# Designing a minibinder against a NIPSNAP family protein

The starting design is an 87-residue minibinder aimed at a NIPSNAP family protein from Alphaproteobacteria. Nothing here has been tested at the bench: structures and effects on binding alike are computed.

Target sequence: MIYEYRVYVATPGRMPDVNKRFREQTMTMFKKHGFRVVGFWEPAVGDTSELHYILEWDDMAHMERTWAGFRTDPEWIEIRRKTEANGAIVAAVKNQVWRLSDYSPKPRAG

Starting binder: SRLLRAEAYKRFSKRAYKRGYSSEPFSLSNGERIVEVWPDDRPPPAVFLRLRRDATYEIVGTKGASEENLETVREVIEETEEEIRRR

In silico complex, binder last:
């Protein structure tokens, strides 16, 4: 069991569009592809142009197969085409892959 | 600067999109910006670009990419860089 921590840094002025796409489309696409989501967070204090989220994976192979399937899904490609018609809404992506510390409670994922 | 590279990526991704290529702009802990670029083939090949602070691109790696993929990505790079220089 591994966890992927991701940060989307929104293109300036586009944070509402990032949230809108996740709310209306990306979450449905994640369910279609069997993504297991721990949660989504936004900074309450500090820079508010970031979306932070954590995904749960069985292993690296599971993560890689699932992302490859998602990235090449024609439905997702069309969603991205429409929502980024005026340019990318995400300027940078950061990620790390984590192992749960042995003293940590196990997070729920769905 | 961060603003210059954000603008460069925004313009690159728009042009790549018109060619049927998706992209994702990774920011590494050392400050390096890597843009992964791929067509919708399955499994997707990939071209990896370093996006420099001066808004120029360098191909730094590939995964299963054809010569056609590389030529398309080079064209997008050239068009993007020319557009940025004219601003």
């Amino acid at each position: 069991m591994i966890y992927e921590y991701r940060v989307y840094v929104a293109t300036p002025g586009r944070m509402p569009d990032v949230n809108k796409r996740f709310r209306e489309q990306t979450m449905t696409m994640f369910k279609k592809h069997g993504f297991r989501v721990v949660g989504f967070w936004e900074p309450a204090v500090g820079d508010t142009s970031e979306l932070h989220y954590i995904l749960e994976w069985d292993d690296m192979a599971h993560m890689e197969r699932t992302w490859a399937g998602f990235r090449t899904d024609p439905e997702w490609i069309e969603i991205r085409r429409k929502t980024e018609a005026n340019g990318a809404i995400v300027a940078a992506v950061k990620n790390q892959v984590w192992r749960l510390s042995d003293y940590s409670p196990k997070p729920r994922a769905g | 600067s961060r603003l210059l590279r954000a603008e460069a990526y925004k313009r690159f991704s728009k042009r790549a999109y018109k060619r049927g290529y998706s992209s994702e702009p990774f920011s590494l802990s050392n400050g390096e910006r890597i843009v992964e670029v791929w067509p919708d083939d399955r499994p997707p090949p990939a071209v990896f670009l370093r996006l420099r602070r001066d808004a120029t691109y360098e191909i730094v790696g590939t995964k299963g990419a054809s010569e056609e993929n590389l030529e398309t990505v080079r064209e997008v790079i050239e068009e993007t860089e020319e557009e940025i220089r004219r601003r």

The binder's first strand pairs with a target strand, with Pro25 and Ser27 making backbone hydrogen bonds to target Val93. Its first helix rests Tyr9 and Lys10 on the target loop at Gly87 and Ala88. Binder Glu24 forms salt bridges with target Arg6 and Arg71, and binder Glu36 with Arg71. A binder loop carrying Asp40, Arg42 and Pro44 lies near target Thr72 and Ile77.

Every swap is in the binder, and each mutant is built on and compared with the best design so far.

Mutant 1. As far as predicted binding goes, serine 13 to threonine is beneficial. In the first helix, serine only grazes target Ala88, whereas threonine packs against it and hydrogen-bonds to its backbone. The added methyl probably improves the fit while preserving a hydroxyl. Binder Lys14 and Tyr17 also gain contacts with target Asn86 and Glu84, respectively. The swap is kept.

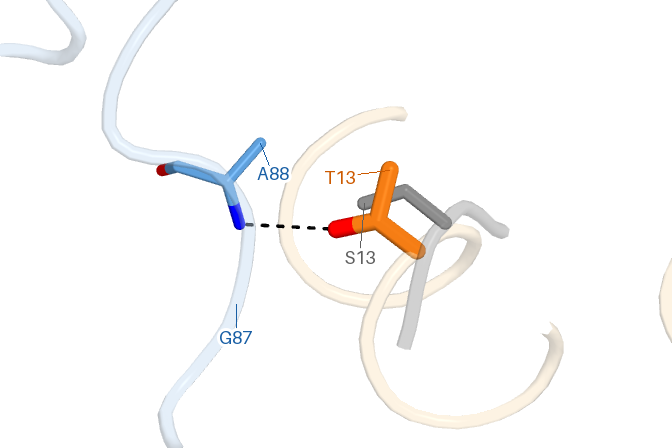
Serine 13 to threonine near target Gly87 and Ala88, with the old side chain gray, the new one orange and target residues blue. Dashes in these pictures mark polar contacts in a single prediction; a bond that most other predictions lack is treated as absent in the text.

Mutant 2. Together, serine 23 to proline, proline 25 to alanine, aspartate 40 to tyrosine and aspartate 41 to glutamate produce much weaker predicted binding. The strand's backbone bonds survive, but Ala25 lacks proline's packing on target Ala91, Ala92 and Val93. In the loop, Tyr40 cannot keep the salt bridge to target Arg81. Either loss could matter.

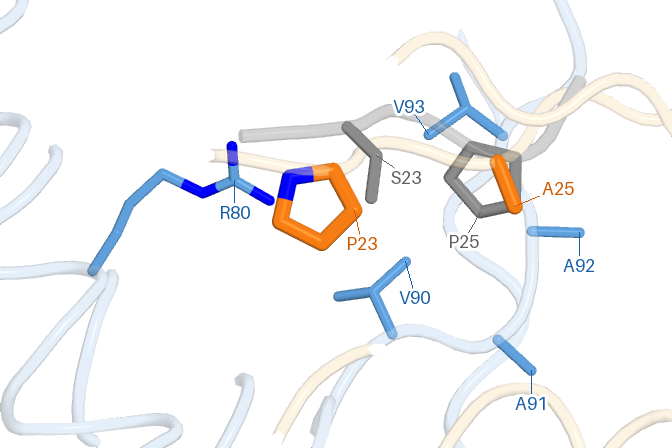
Proline 25 to alanine and serine 23 to proline, with target Arg80 and Val90 through Val93.

Mutant 3. With lysine 10 to glutamine, predicted affinity falls sharply. Both side chains pack on target Gly87, though binder Thr13 loses its hydrogen bond to Ala88 and binder Arg33 its packing on Ala92. These modest changes do not readily explain so large a drop.

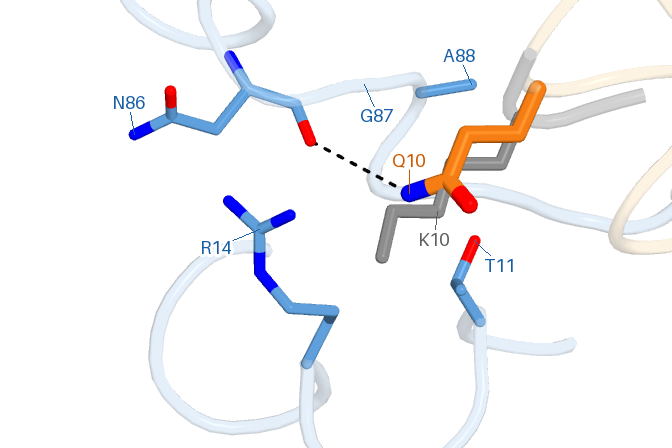
Lysine 10 to glutamine, with target Thr11, Arg14 and Asn86 through Ala88.

Mutant 4. For proline 25 to methionine, the prediction is greatly reduced binding. The backbone bond to target Val93 holds, but packing on Ala91 through Val93 disappears, as do binder Arg33's contacts. A flexible chain seems a poor substitute for the compact ring.

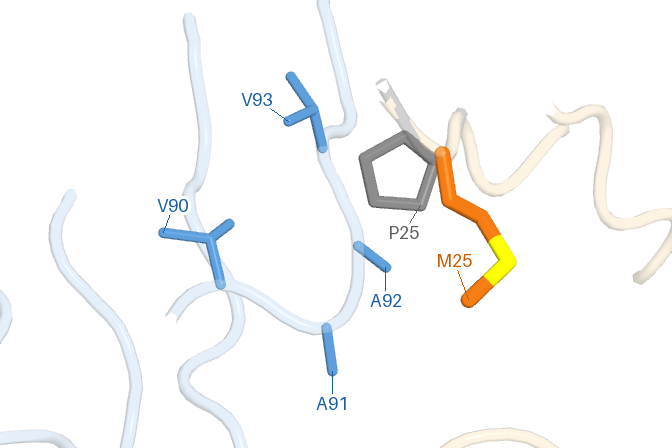
Proline 25 to methionine, with target Val90 through Val93.

Mutant 5. Combining tyrosine 17 to phenylalanine, serine 22 to arginine, arginine 33 to isoleucine and proline 43 to glutamine gives a binder expected to bind far more weakly. No reliable pose emerges. Phenylalanine lacks the hydroxyl for Tyr17's hydrogen bonds to target Arg80 and Glu84, and Arg22 would bring positive charge near Arg80, but no single swap can be blamed.

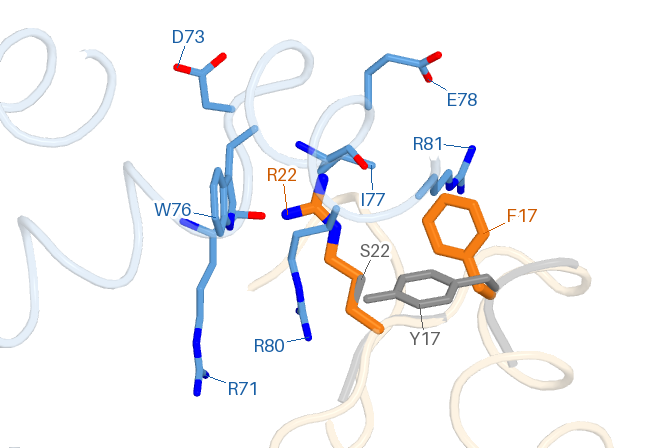
Tyrosine 17 to phenylalanine and serine 22 to arginine, laid onto the earlier pose near target Arg71, Ile77, Arg80 and Arg81.

Mutant 6. For predicted binding, lysine 14 to arginine, glutamate 36 to arginine and arginine 42 to tyrosine are strongly detrimental. The placement is too uncertain to read new contacts. Charge reversal is one suspect, since Glu36, on the second strand, had formed a salt bridge with target Arg71.

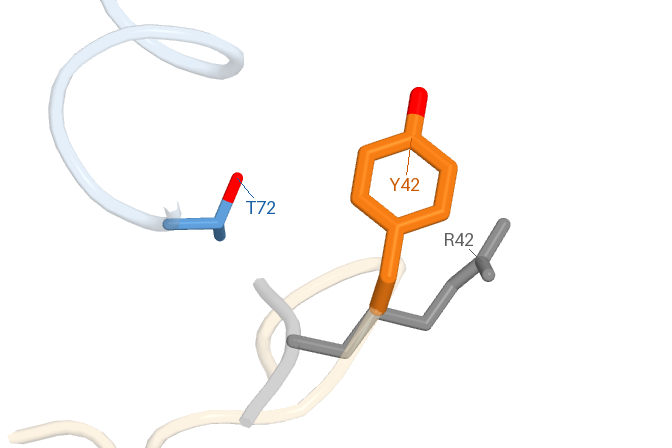
Arginine 42 to tyrosine, laid onto the earlier pose beside target Thr72.

Mutant 7. What proline 25 to leucine produces is much weaker modelled binding. Leucine retains the backbone bond and packs on target Ala92, but misses proline's packing on Ala91 and Val93, and binder Arg33 again lets go. Being hydrophobic is apparently not enough here.

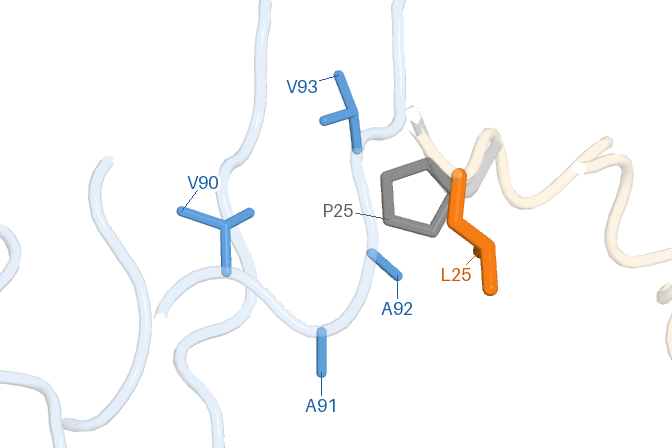
Proline 25 to leucine, with target Val90 through Val93.

Mutant 8. With phenylalanine 26 to glycine, computed affinity drops steeply. The ring had packed on target Val93, which glycine hardly reaches, and binder Glu24 and Ser27 lose packing too. Glycine probably loosens the pairing strand as well as removing contact surface.

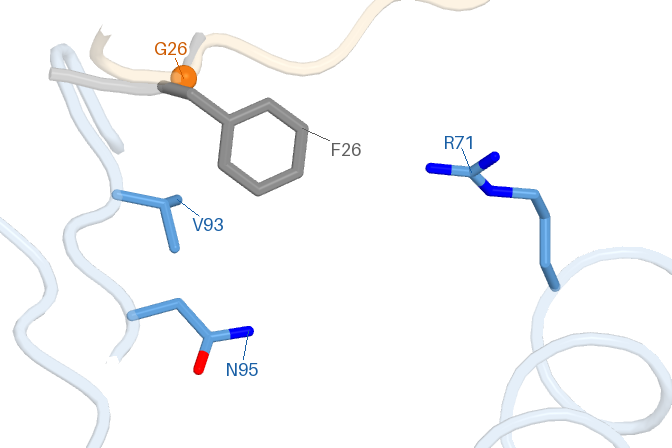
Phenylalanine 26 to glycine, with target Arg71, Val93 and Asn95.

Mutant 9. The predicted call on alanine 6 to aspartate is a large loss of binding. Alanine, in the first helix, just brushes target Pro12 and Ala91. Aspartate presses against both, and binder Arg33 loses its contacts. Placing a charge against nonpolar residues likely costs more than the closer contact returns.

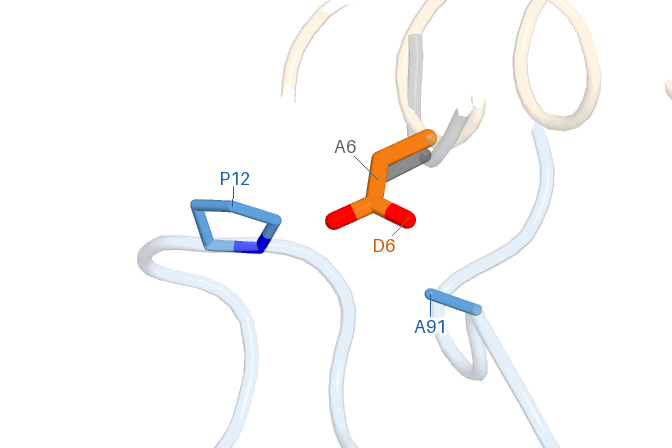
Alanine 6 to aspartate, with target Pro12 and Ala91.

Mutant 10. A binder with lysine 10 to proline, glutamate 24 to proline, proline 25 to isoleucine and phenylalanine 26 to tyrosine is predicted to bind far more weakly. It finds no dependable pose. Proline could disrupt the helix at 10, and at 24 it removes the charge that paired with target Arg6 and Arg71. The ring at 25 is gone too.

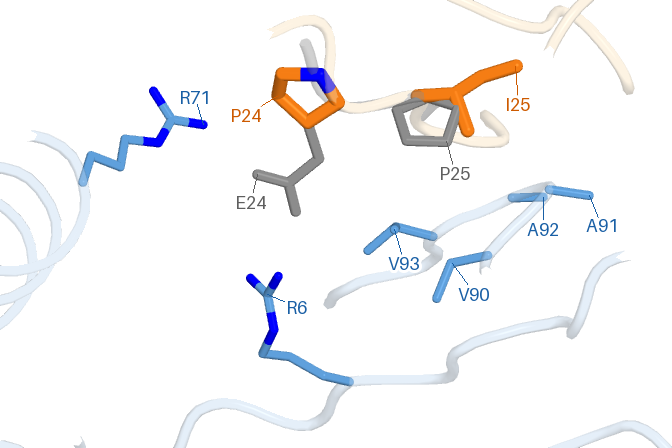
Glutamate 24 to proline and proline 25 to isoleucine, laid onto the earlier pose near target Arg6, Arg71 and Val93.

Mutant 11. Taken together, leucine 3 to lysine, lysine 14 to leucine, tyrosine 17 to glutamate and serine 27 to histidine are detrimental to predicted binding. Leu14 gives up the hydrogen bond to target Asn86. Glu17 keeps only Arg81 from tyrosine's contacts with target Arg80, Arg81 and Glu84, and may be repelled by Glu84. His27 preserves serine's contacts.

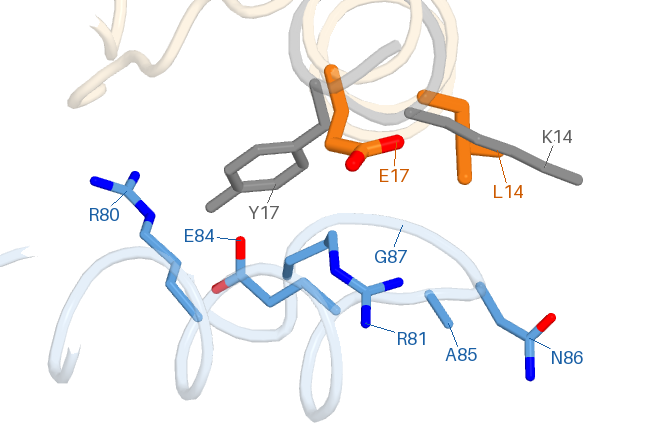
Lysine 14 to leucine and tyrosine 17 to glutamate, with target Arg80, Arg81 and Glu84 through Gly87.

Mutant 12. Lysine 10 to glutamine, aspartate 40 to phenylalanine and arginine 42 to asparagine leave predicted binding about unaltered. Gln10 now packs on and hydrogen-bonds to target Ala88, while binder Thr13 loses those contacts. Phe40 forfeits the salt bridge to target Arg81, and Asn42 packs on Thr72. Compared with mutant 3, this suggests that glutamine's cost depends on context. None of these swaps is kept.

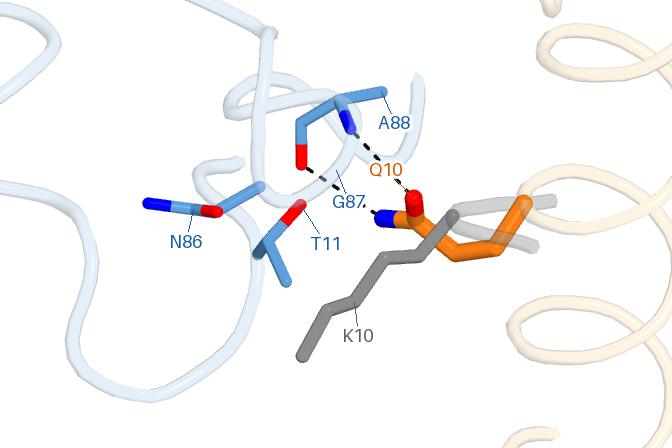
Lysine 10 to glutamine, with target Thr11 and Asn86 through Ala88.

Mutant 13. With serine 27 to leucine, serine 29 to proline, serine 66 to threonine and isoleucine 77 to alanine, predicted affinity rises. Leu27 keeps the backbone bond to target Val93 and the packing on Lys94, and adds Ala92. That nonpolar contact may explain the gain, though the other three swaps, which make no lasting target contact, could act through the fold. Binder Arg33 loses its contacts here too, so that loss alone is unlikely to explain earlier setbacks. All four swaps carry forward.

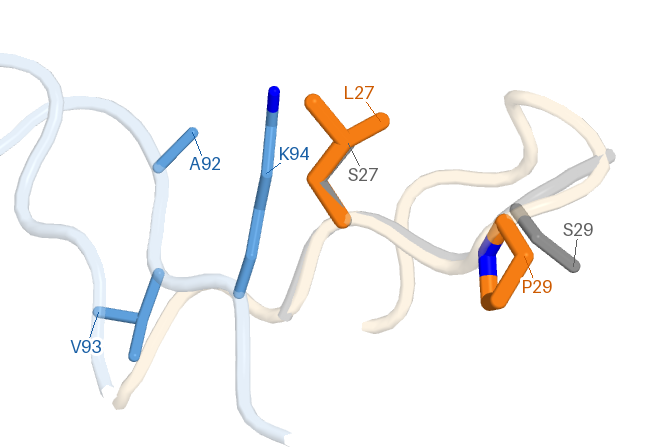
Serine 27 to leucine and serine 29 to proline, with target Ala92 through Lys94.

Mutant 14. For tyrosine 17 to leucine, serine 22 to methionine and isoleucine 84 to methionine, the prediction is enhanced binding. Leu17 sheds tyrosine's hydrogen bonds but still packs on target Glu84. Met22 lies against target Arg80, which serine scarcely reached, while binder Met84 stays off the interface. Packing on the hydrocarbon stems of charged residues may be what helps. All three swaps are kept.

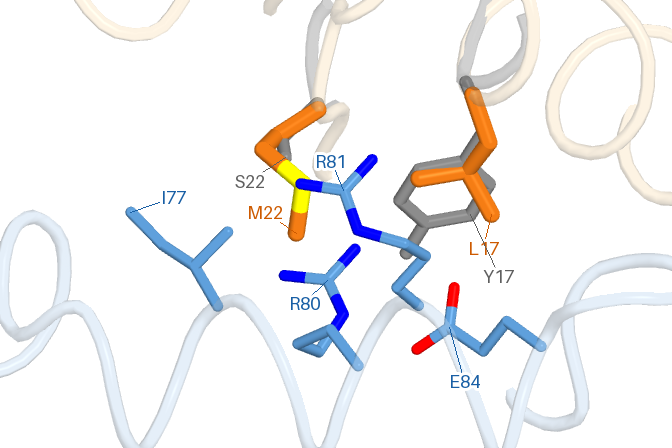
Tyrosine 17 to leucine and serine 22 to methionine, with target Ile77, Arg80, Arg81 and Glu84.

Mutant 15. With lysine 10 to glutamine, threonine 13 to serine, phenylalanine 26 to asparagine and arginine 42 to asparagine, the binder is expected to bind more weakly. Gln10 loses target Thr11, Ser13 only skims Ala88, and Asn42 drops the hydrogen bond to Thr72. Position 26 has little contact either way. Undoing mutant 1 plausibly contributes.

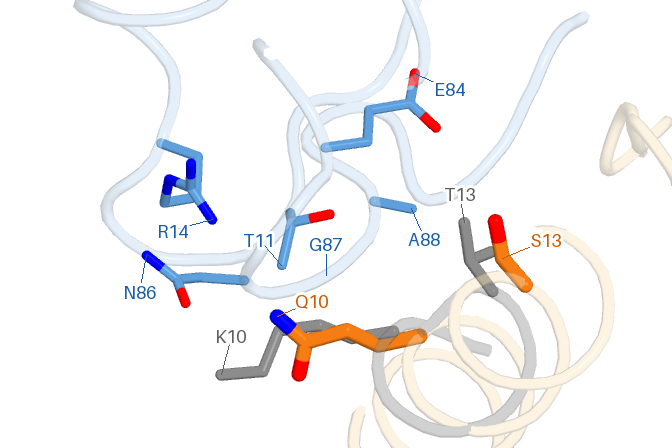
Lysine 10 to glutamine and threonine 13 to serine, with target Thr11, Gly87 and Ala88.

Mutant 16. As for predicted binding, serine 23 to aspartate, glutamate 24 to aspartate, aspartate 40 to asparagine and arginine 42 to glutamine are highly detrimental. The shorter Asp24 pairs with target Arg71 and Arg80 instead of Arg6, and Gln42 loses the hydrogen bond to Thr72. Reaching Arg6 may matter more than simply forming salt bridges, although the swaps cannot be separated.

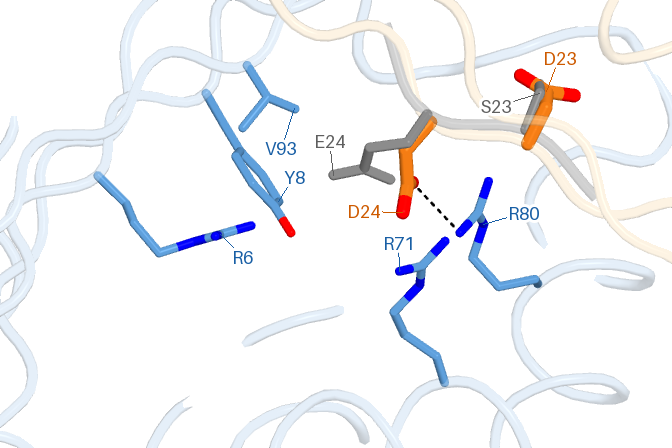
Glutamate 24 and serine 23 each to aspartate, with target Arg6, Arg71 and Arg80.

The best design overall is mutant 14, which includes the swaps from mutants 1 and 13. It is predicted to bind far better than the start, with a confidently modelled interface.

Final binder: SRLLRAEAYKRFTKRALKRGYMSEPFLLPNGERIVEVWPDDRPPPAVFLRLRRDATYEIVGTKGATEENLETVREVAEETEEEMRRR

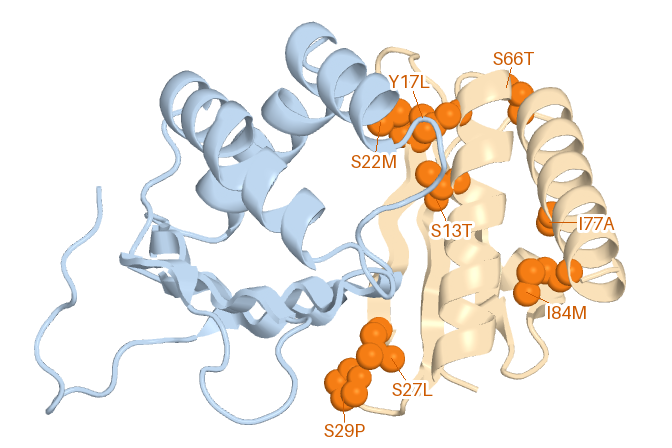
The final complex, with the target pale blue, the binder pale orange and side chains that differ from the start as orange spheres.

The predictions favor a binder strand paired with target Val93, with proline at 25 and a substantial side chain such as phenylalanine at 26. In the binder's first helix, they favor alanine at 6, lysine at 10 and threonine at 13, facing the target loops around Pro12 and Ala88.

On evidence from combined swaps only, they also favor nonpolar side chains at binder positions 17, 22 and 27, against target Glu84, Arg80 and Ala92. The same caution applies to keeping Glu24 and Glu36 opposite target Arg6 and Arg71, and Arg42 beside target Thr72.

They argue against replacing binder Pro25, putting glycine at 26, placing an acid at 6 and, less certainly, bringing positive charge toward the target's arginines.